# Designing a nanobody against a DUF3037 domain-containing protein from Burkholderiales

Target sequence: MTALPESSLRYDYAIVRVVPRVERGEFMNVGVIVLCGPANFLACSFEYNRDRLRALDPQLDMDMLDNSLNAFRSACVKGDNSNSRSLRNVFDFLVATRSAVLQVSPVHSGFSRQIDTVVESLMARFVRLP

Starting nanobody, numbered sequentially along the chain: EVQLVESGGGLVQPGGSLRLSCAASGFTVKDYIMAWFRQAPGKEREGVSGIFSGAGSTYYADSVKGRFTISSDNAKNTVYLQMNSLRPEDTAVYYCARSNYGGLRLLLSSYFDYWGKGTLVTVSS

Predicted structure:
């Protein structure tokens, strides 16, 4: 008996960055956002080390940063809770984010047989240090 | 320190009701996805309901839709699960959990970073 083939789904992702001073071009990765339309999947995750961010910019307003990340997460959750046709629109809106402290990397693509593991994998690779 | 403390479990007859509470400290519940999971003897832990009150969004597993209601009181930093029309199949240890993810349909236990100790709900005659 042949098992059904496990489908490998294409996903798009971007890295969310804290950019304390846009003119200096310095940043730190603090999160990811992932879209997989075929799986009706939109999710994000954020994590940062306060000491590293303070070393990058001692004057960084951490409350403003946290509020910006919470707004990003809120938009992602609201989009995920809607029908699947709107997920691309939410993703495209979020990856175009330009705020006082946040920017998003170029969009990249990958493939996965287990889409629910992708966010953690990207966080481990691009956001967490050790 | 992040802590989650569940309460409100107990023994109840089929058709009865219970209200579970999850008191949170060390963070603000409205800024995170909060969820209830349950684990019956011999079964895997499963997601029951989730809430992201900052976005006004809720989610329910099909098995509990129409019977359970998740809510939060952000002033008390507490999440609730109102369980009505309880069935023997609802017997389980119920866990409160927090996720820093942005996606409610991701009620998979691996996405939750902090967990309470659980509160036992027994539905039996």
């Amino acid at each position: 008996m042949t098992a059904l083939p496990e489908s490998s789904l294409r996903y798009d992702y971007a890295i969310v960055r804290v950019v304390p001073r846009v003119e200096r071009g310095e940043f730190m990765n603090v999160g990811v956002i992932v879209l997989c339309g075929p799986a009706n999947f939109l999710a994000c995750s954020f994590e940062y080390n306060r000491d590293r961010l303070r070393a990058l910019d001692p004057q960084l307003d951490m409350d403003m940063l946290d509020n910006s990340l919470n707004a990003f997460r809120s938009a992602c959750v609201k989009g995920d809770n809607s029908n699947s046709r709107s997920l691309r629109n939410v993703f495209d809106f979020l990856v175009a984010t330009r705020s006082a402290v946040l920017q998003v990397s170029p969009v990249h693509s990958g493939f996965s047989r287990q889409i629910d593991t992708v966010v953690e994998s990207l966080m481990a690779r691009f956001v967490r240090l050790p | 320190e992040v802590q989650l403390v569940e309460s409100g479990g107990g023994l109840v007859q089929p058709g009865g009701s219970l209200r579970l509470s999850c008191a949170a400290s060390g963070f603000t519940v409205k800024d995170y996805i909060m969820a209830w999971f349950r684990q019956a003897p011999g079964k895997e832990r499963e997601g029951v309901s989730g809430i992201f009150s900052g976005a006004g969004s809720t989610y329910y597993a099909d098995s509990v839709k129409g019977r359970f209601t998740i809510s939060s009181d952000n002033a008390k930093n507490t999440v609730y699960l109102q369980m009505n029309s309880l069935r023997p199949e609802d017997t389980a240890v119920y866990y409160c959990a927090r996720s820093n993810y942005g996606g409610l349909r991701l009620l998979l236990s691996s996405y939750f970073d902090y967990w309470g100790k659980g509160t036992l709900v027994t539905v039996s005659s």

Every structure here is a prediction, and every effect on binding is computed from those structures rather than measured.

## Step 1: F to N at position 52, G to L at position 102

With these swaps in CDR2 and CDR3, predicted binding is much weaker. Binder F52 originally rests against the target's helical R73, S74 and V77, while G102 hydrogen-bonds, backbone to backbone, with the target's strand residue C44. The variant cannot be placed reliably. A leucine may crowd that close backbone pairing, though the swaps cannot be judged separately.

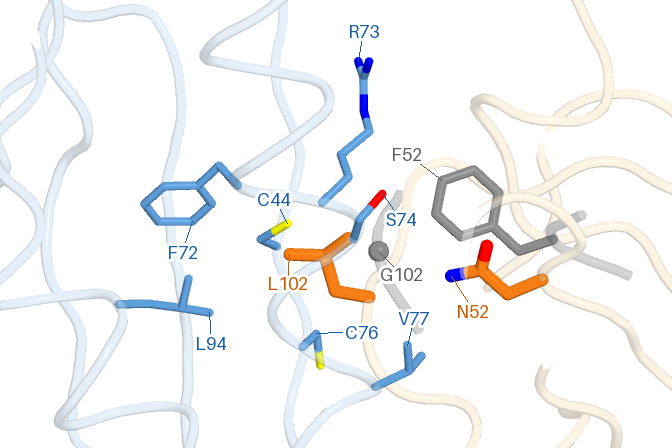
G to L at 102 and F to N at 52 near target C44, R73, S74 and V77, with old side chains gray, new ones orange and target residues blue. These views use one predicted model apiece and draw its polar contacts as dashes; only those that persist from model to model count as bonds in the text.

## Step 2: F to S at position 52, L to R at position 106

The modelled interaction gets stronger. Binder S52 only grazes target V77, giving up the broader contact of the ring. In CDR3, L106 lies against target F41, whereas R106 forms a salt bridge with the acidic target D116. Binder Y111 also gains a hydrogen bond to D116, while L104 loses touch with V77. Either swap could be responsible, and both enter the parent sequence, the best design so far.

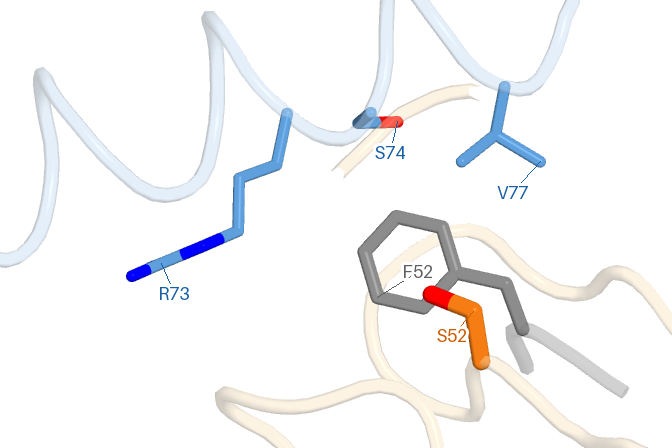
F to S at 52, beside target R73, S74 and V77.

## Step 3: Y to N at position 111

This variant is predicted to bind worse. Binder Y111, in CDR3, both leans on target D116 and hydrogen-bonds to it. Asparagine is polar too, but probably too short, and it keeps no lasting contact. New contacts from binder L104 to V77 and from R106 to A39 and F41 do not appear to compensate. The parent sequence keeps its tyrosine.

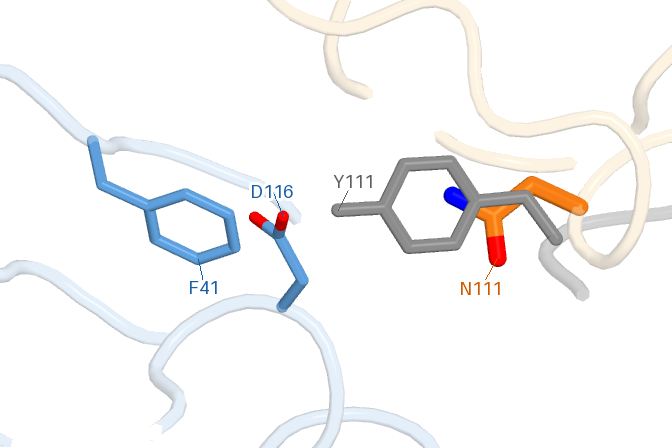
Y to N at 111, with target F41 and D116.

## Step 4: Y to T at position 101

Predicted binding becomes much weaker, and the swap is dropped. In the parent sequence, the ring of CDR3 residue Y101 covers the target's hydrophobic V119. With threonine, the model finds no dependable arrangement. A short, branched side chain presumably cannot supply the same reach or surface.

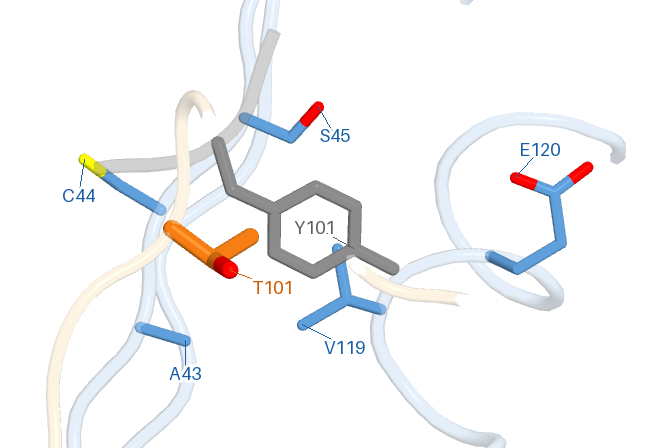
Y to T at 101, near target S45, V119 and E120.

## Step 5: Y to N at position 101, R to S at position 105

The pair leaves the nanobody much less likely to bind, by the model. Binder Y101 and R105, both in CDR3, lie against target V119 and V77 respectively, and the variant has no trustworthy placement. Both replacements remove nonpolar surface. Since losing Y101 alone is already costly, this says little about serine at 105. Neither swap stays.

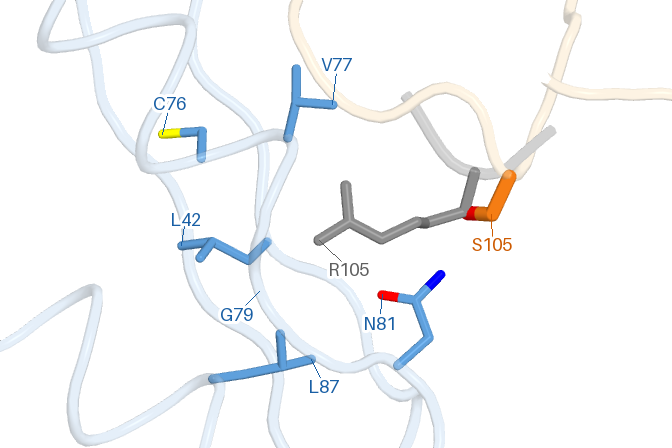
R to S at 105, with the variant laid onto the earlier pose near target L42, V77, G79 and N81.

## Step 6: D to S at position 31, Y to F at position 111

Here the modelled interaction gets much weaker. In CDR1, D31 sits against target N70 and hydrogen-bonds to it, while its backbone bonds to target R73. S31 merely brushes both. Binder F111 touches target F41 and D116 but lacks the hydroxyl for a hydrogen bond, and binder N100 loses its bond to the F46 backbone. These polar losses plausibly add up, and the parent sequence stands.

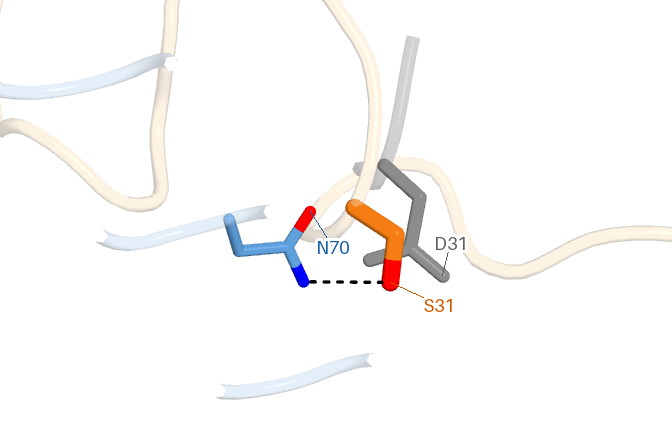
D to S at 31, beside target N70.

## Step 7: D to Q at position 31, Y to H at position 111

Predicted binding is weaker with this combination. Binder Q31 keeps the backbone bond to target R73 but loses the contacts with N70. H111 bonds to the backbone of target D116, without the snug contact that tyrosine makes. Either change could explain the decline, and the pair is set aside.

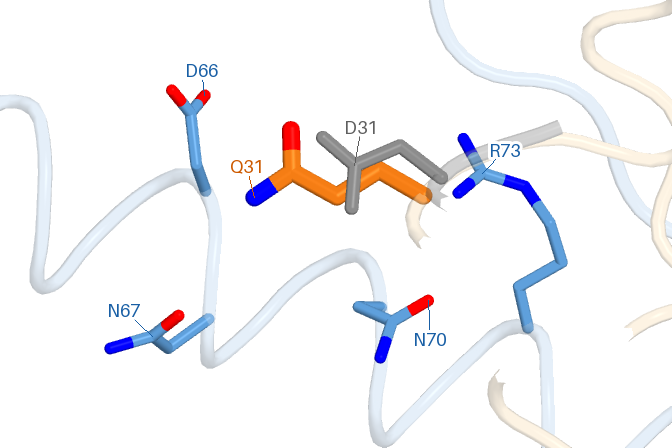
D to Q at 31, among target D66, N67, N70 and R73.

## Step 8: Y to G at position 59, Y to N at position 101

The design is predicted to bind far worse, so neither swap is kept. Binder Y59, in CDR2, only skims target V77, whereas Y101 rests on V119. The variant's position on the target is uncertain. The recurring loss of the ring at 101 is the likelier cause, although glycine could also loosen the binder's own structure.

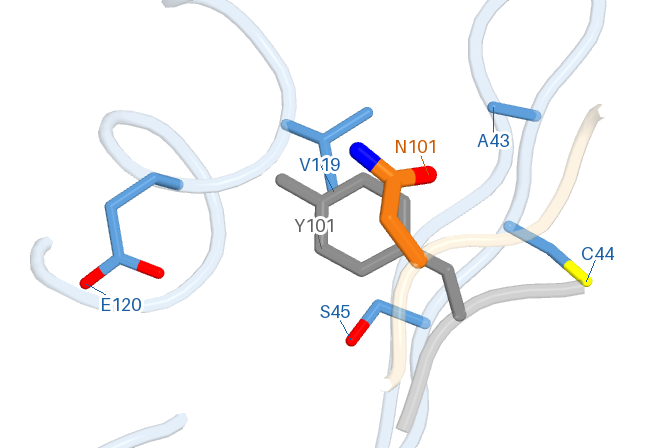
Y to N at 101, near target S45, V119 and E120.

## Step 9: R to K at position 105, Y to D at position 111

These swaps make binding much less likely, by the model. The parent sequence sets R105 against target V77 and Y111 against target D116, but the variant settles into no convincing pose. Lysine preserves the positive charge, while aspartate would bring a negative charge toward D116. Repulsion is a reasonable, unproven explanation. Both swaps are discarded.

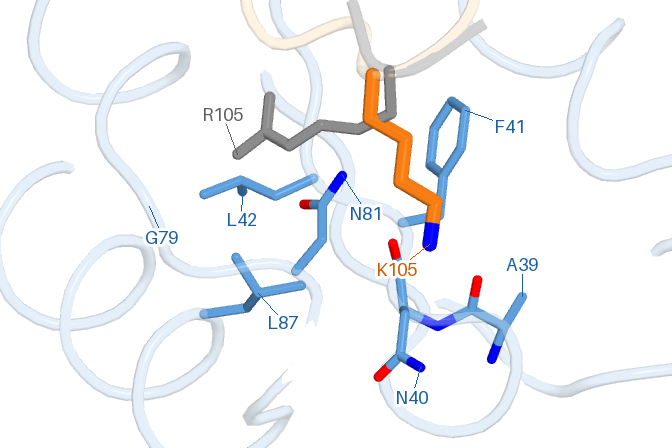
R to K at 105, with the variant laid onto the earlier pose near target F41, L42, G79 and N81.

## Step 10: R to Y at position 105, L to V at position 108

The modelled interaction weakens, and the nanobody adopts a different pose. Binder Y105 meets target R73, where arginine meets V77. In CDR3, L108 touches target D116, but the shorter V108 has no consistent partner. Because the whole pose changes, these contacts cannot say which swap matters. The parent sequence is unchanged.

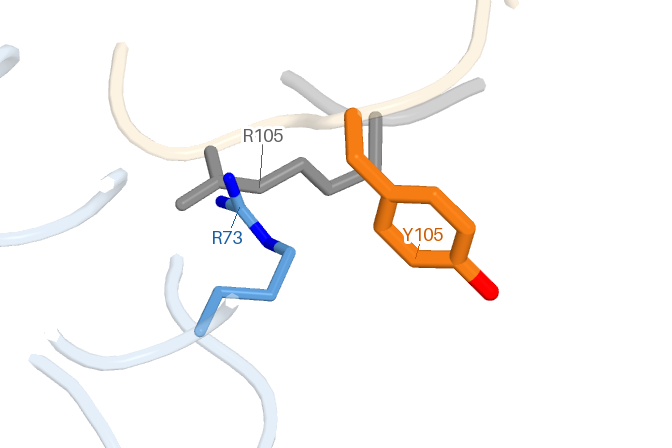
R to Y at 105 near target R73, with the old binder laid onto the new pose.

## Step 11: G to F at position 103

With this single CDR3 swap, the nanobody is predicted to bind better. Binder G103 makes only glancing contact with target L42, A43, R73, C76 and V77. Phenylalanine settles against the strand residues F41 and A43 and the loop residue D80. The ring probably fills available space and buries nonpolar surface that glycine cannot cover. F103 joins the parent sequence.

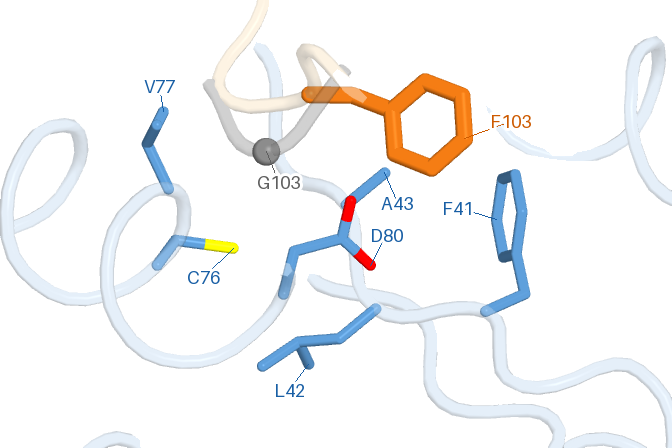
G to F at 103, with target F41, A43, V77 and D80.

## Step 12: K to S at position 30, D to Q at position 31

Predicted binding is stronger after these CDR1 swaps, and both are carried forward. Binder K30 has no regular target contact, while S30 lightly touches N70. Q31 trades aspartate's hydrogen bond to target N70 for one to N67, still lying against N70 and keeping the backbone bond to R73. Its longer amide side chain may suit these polar helix residues. Yet Q31 also appears in step 7 with the opposite outcome, so the accompanying residues evidently matter.

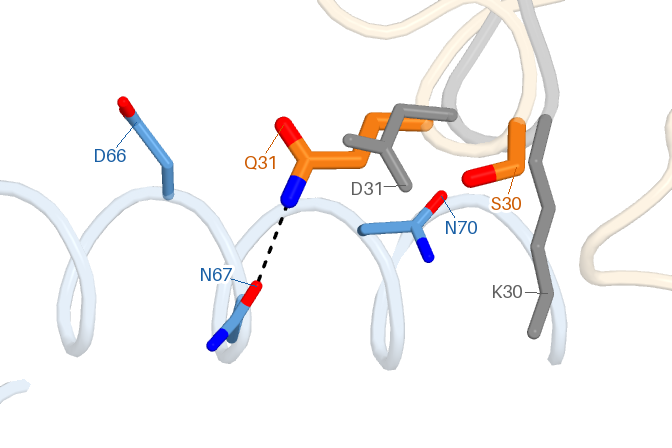
D to Q at 31 and K to S at 30, near target D66, N67 and N70.

## Step 13: R to L at position 106

Restoring leucine leaves predicted binding essentially unchanged, and the parent sequence retains arginine. The salt bridge to target D116 disappears, L106 finds no stable contact, and binder L108 also leaves D116. Meanwhile, binder N100 gains a hydrogen bond to target S45. The salt bridge thus seems dispensable in this background, a caution against crediting it for step 2.

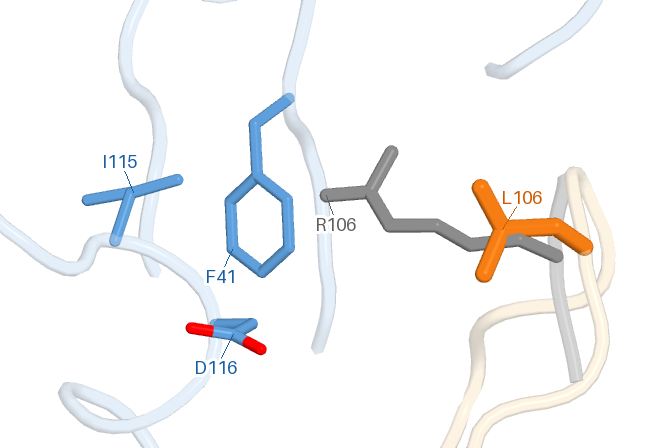
R to L at 106, with target F41, I115 and D116.

## Step 14: N to T at position 100, F to L at position 103

This design is predicted to bind much worse and is not kept. Binder N100, in CDR3, nestles against target F46 and hydrogen-bonds to its backbone. T100 retains only the bond from its own backbone to target R73. L103 still covers F41 and A43 and also touches D80, while binder R105 gains contact with D80, and R106 with A39 and F41. The lost hold on F46 therefore looks the likelier cause, though it is not isolated.

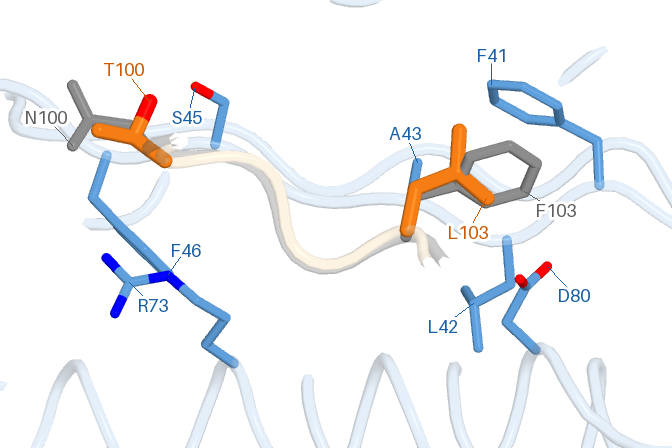
F to L at 103 and N to T at 100, near target F41, A43, F46 and R73.

## Step 15: N to P at position 100, G to A at position 102

The modelled interaction becomes far weaker, and the parent sequence stays. Binder N100 and G102 normally bond to the target's strand backbone at F46 and C44, but this variant cannot be positioned with confidence. Proline lacks asparagine's amide and constrains the loop, while even alanine's methyl may obstruct the approach to C44. Either could disrupt the pairing.

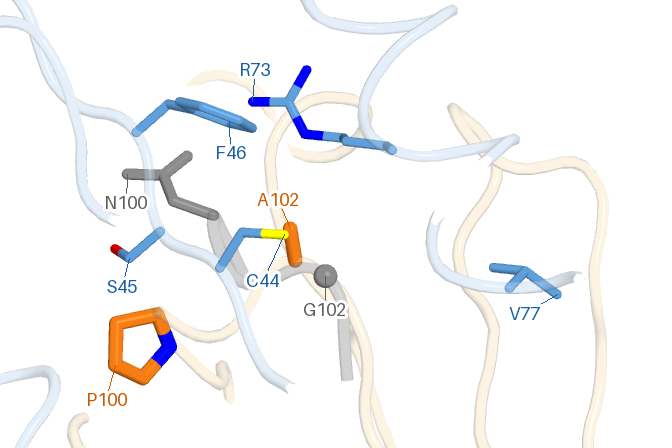
G to A at 102 and N to P at 100, near target C44, S45, F46 and R73.

## The resulting design

The best design comes from step 12 and carries S30, Q31, S52, F103 and R106. Its predicted binding is much stronger than that of the starting nanobody, and its interface is modelled with confidence.

Final sequence: EVQLVESGGGLVQPGGSLRLSCAASGFTVSQYIMAWFRQAPGKEREGVSGISSGAGSTYYADSVKGRFTISSDNAKNTVYLQMNSLRPEDTAVYYCARSNYGFLRRLLSSYFDYWGKGTLVTVSS

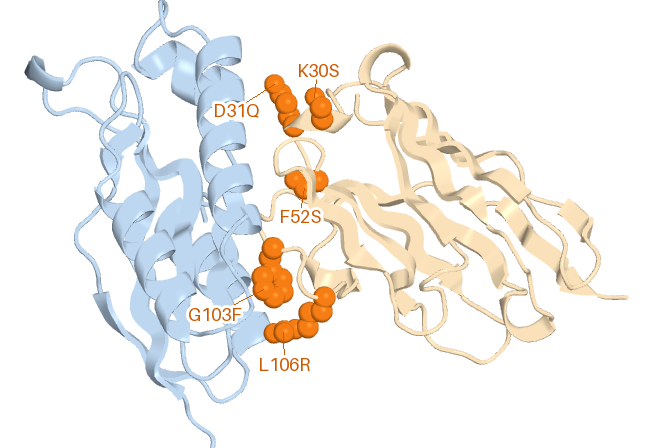
The whole final complex, with the target pale blue, the binder pale orange and side chains that differ from the start as orange spheres.

## What this target wants from a binder

The predictions favor a CDR3 that follows the target's strand closely: asparagine at binder position 100 bonding to the F46 backbone, tyrosine at 101 covering S45 and V119, glycine at 102 pairing with C44, and a large hydrophobic side chain at 103 against F41 and A43. Around target D116 they favor tyrosine at 111, offering both a ring and a hydroxyl, with L108 alongside. Position 106 accepts arginine or leucine.

On the target's helical side, the best model uses binder Q31, together with S30, at N67, N70 and R73, and binder L104 at V77. A small serine suffices at 52, and R105 bonds to the target backbone at L42 and G79.

The predictions argue most directly against short polar residues at 101 and 111. Replacing N100, G102 or R105 also looks risky, although that evidence comes only from paired swaps.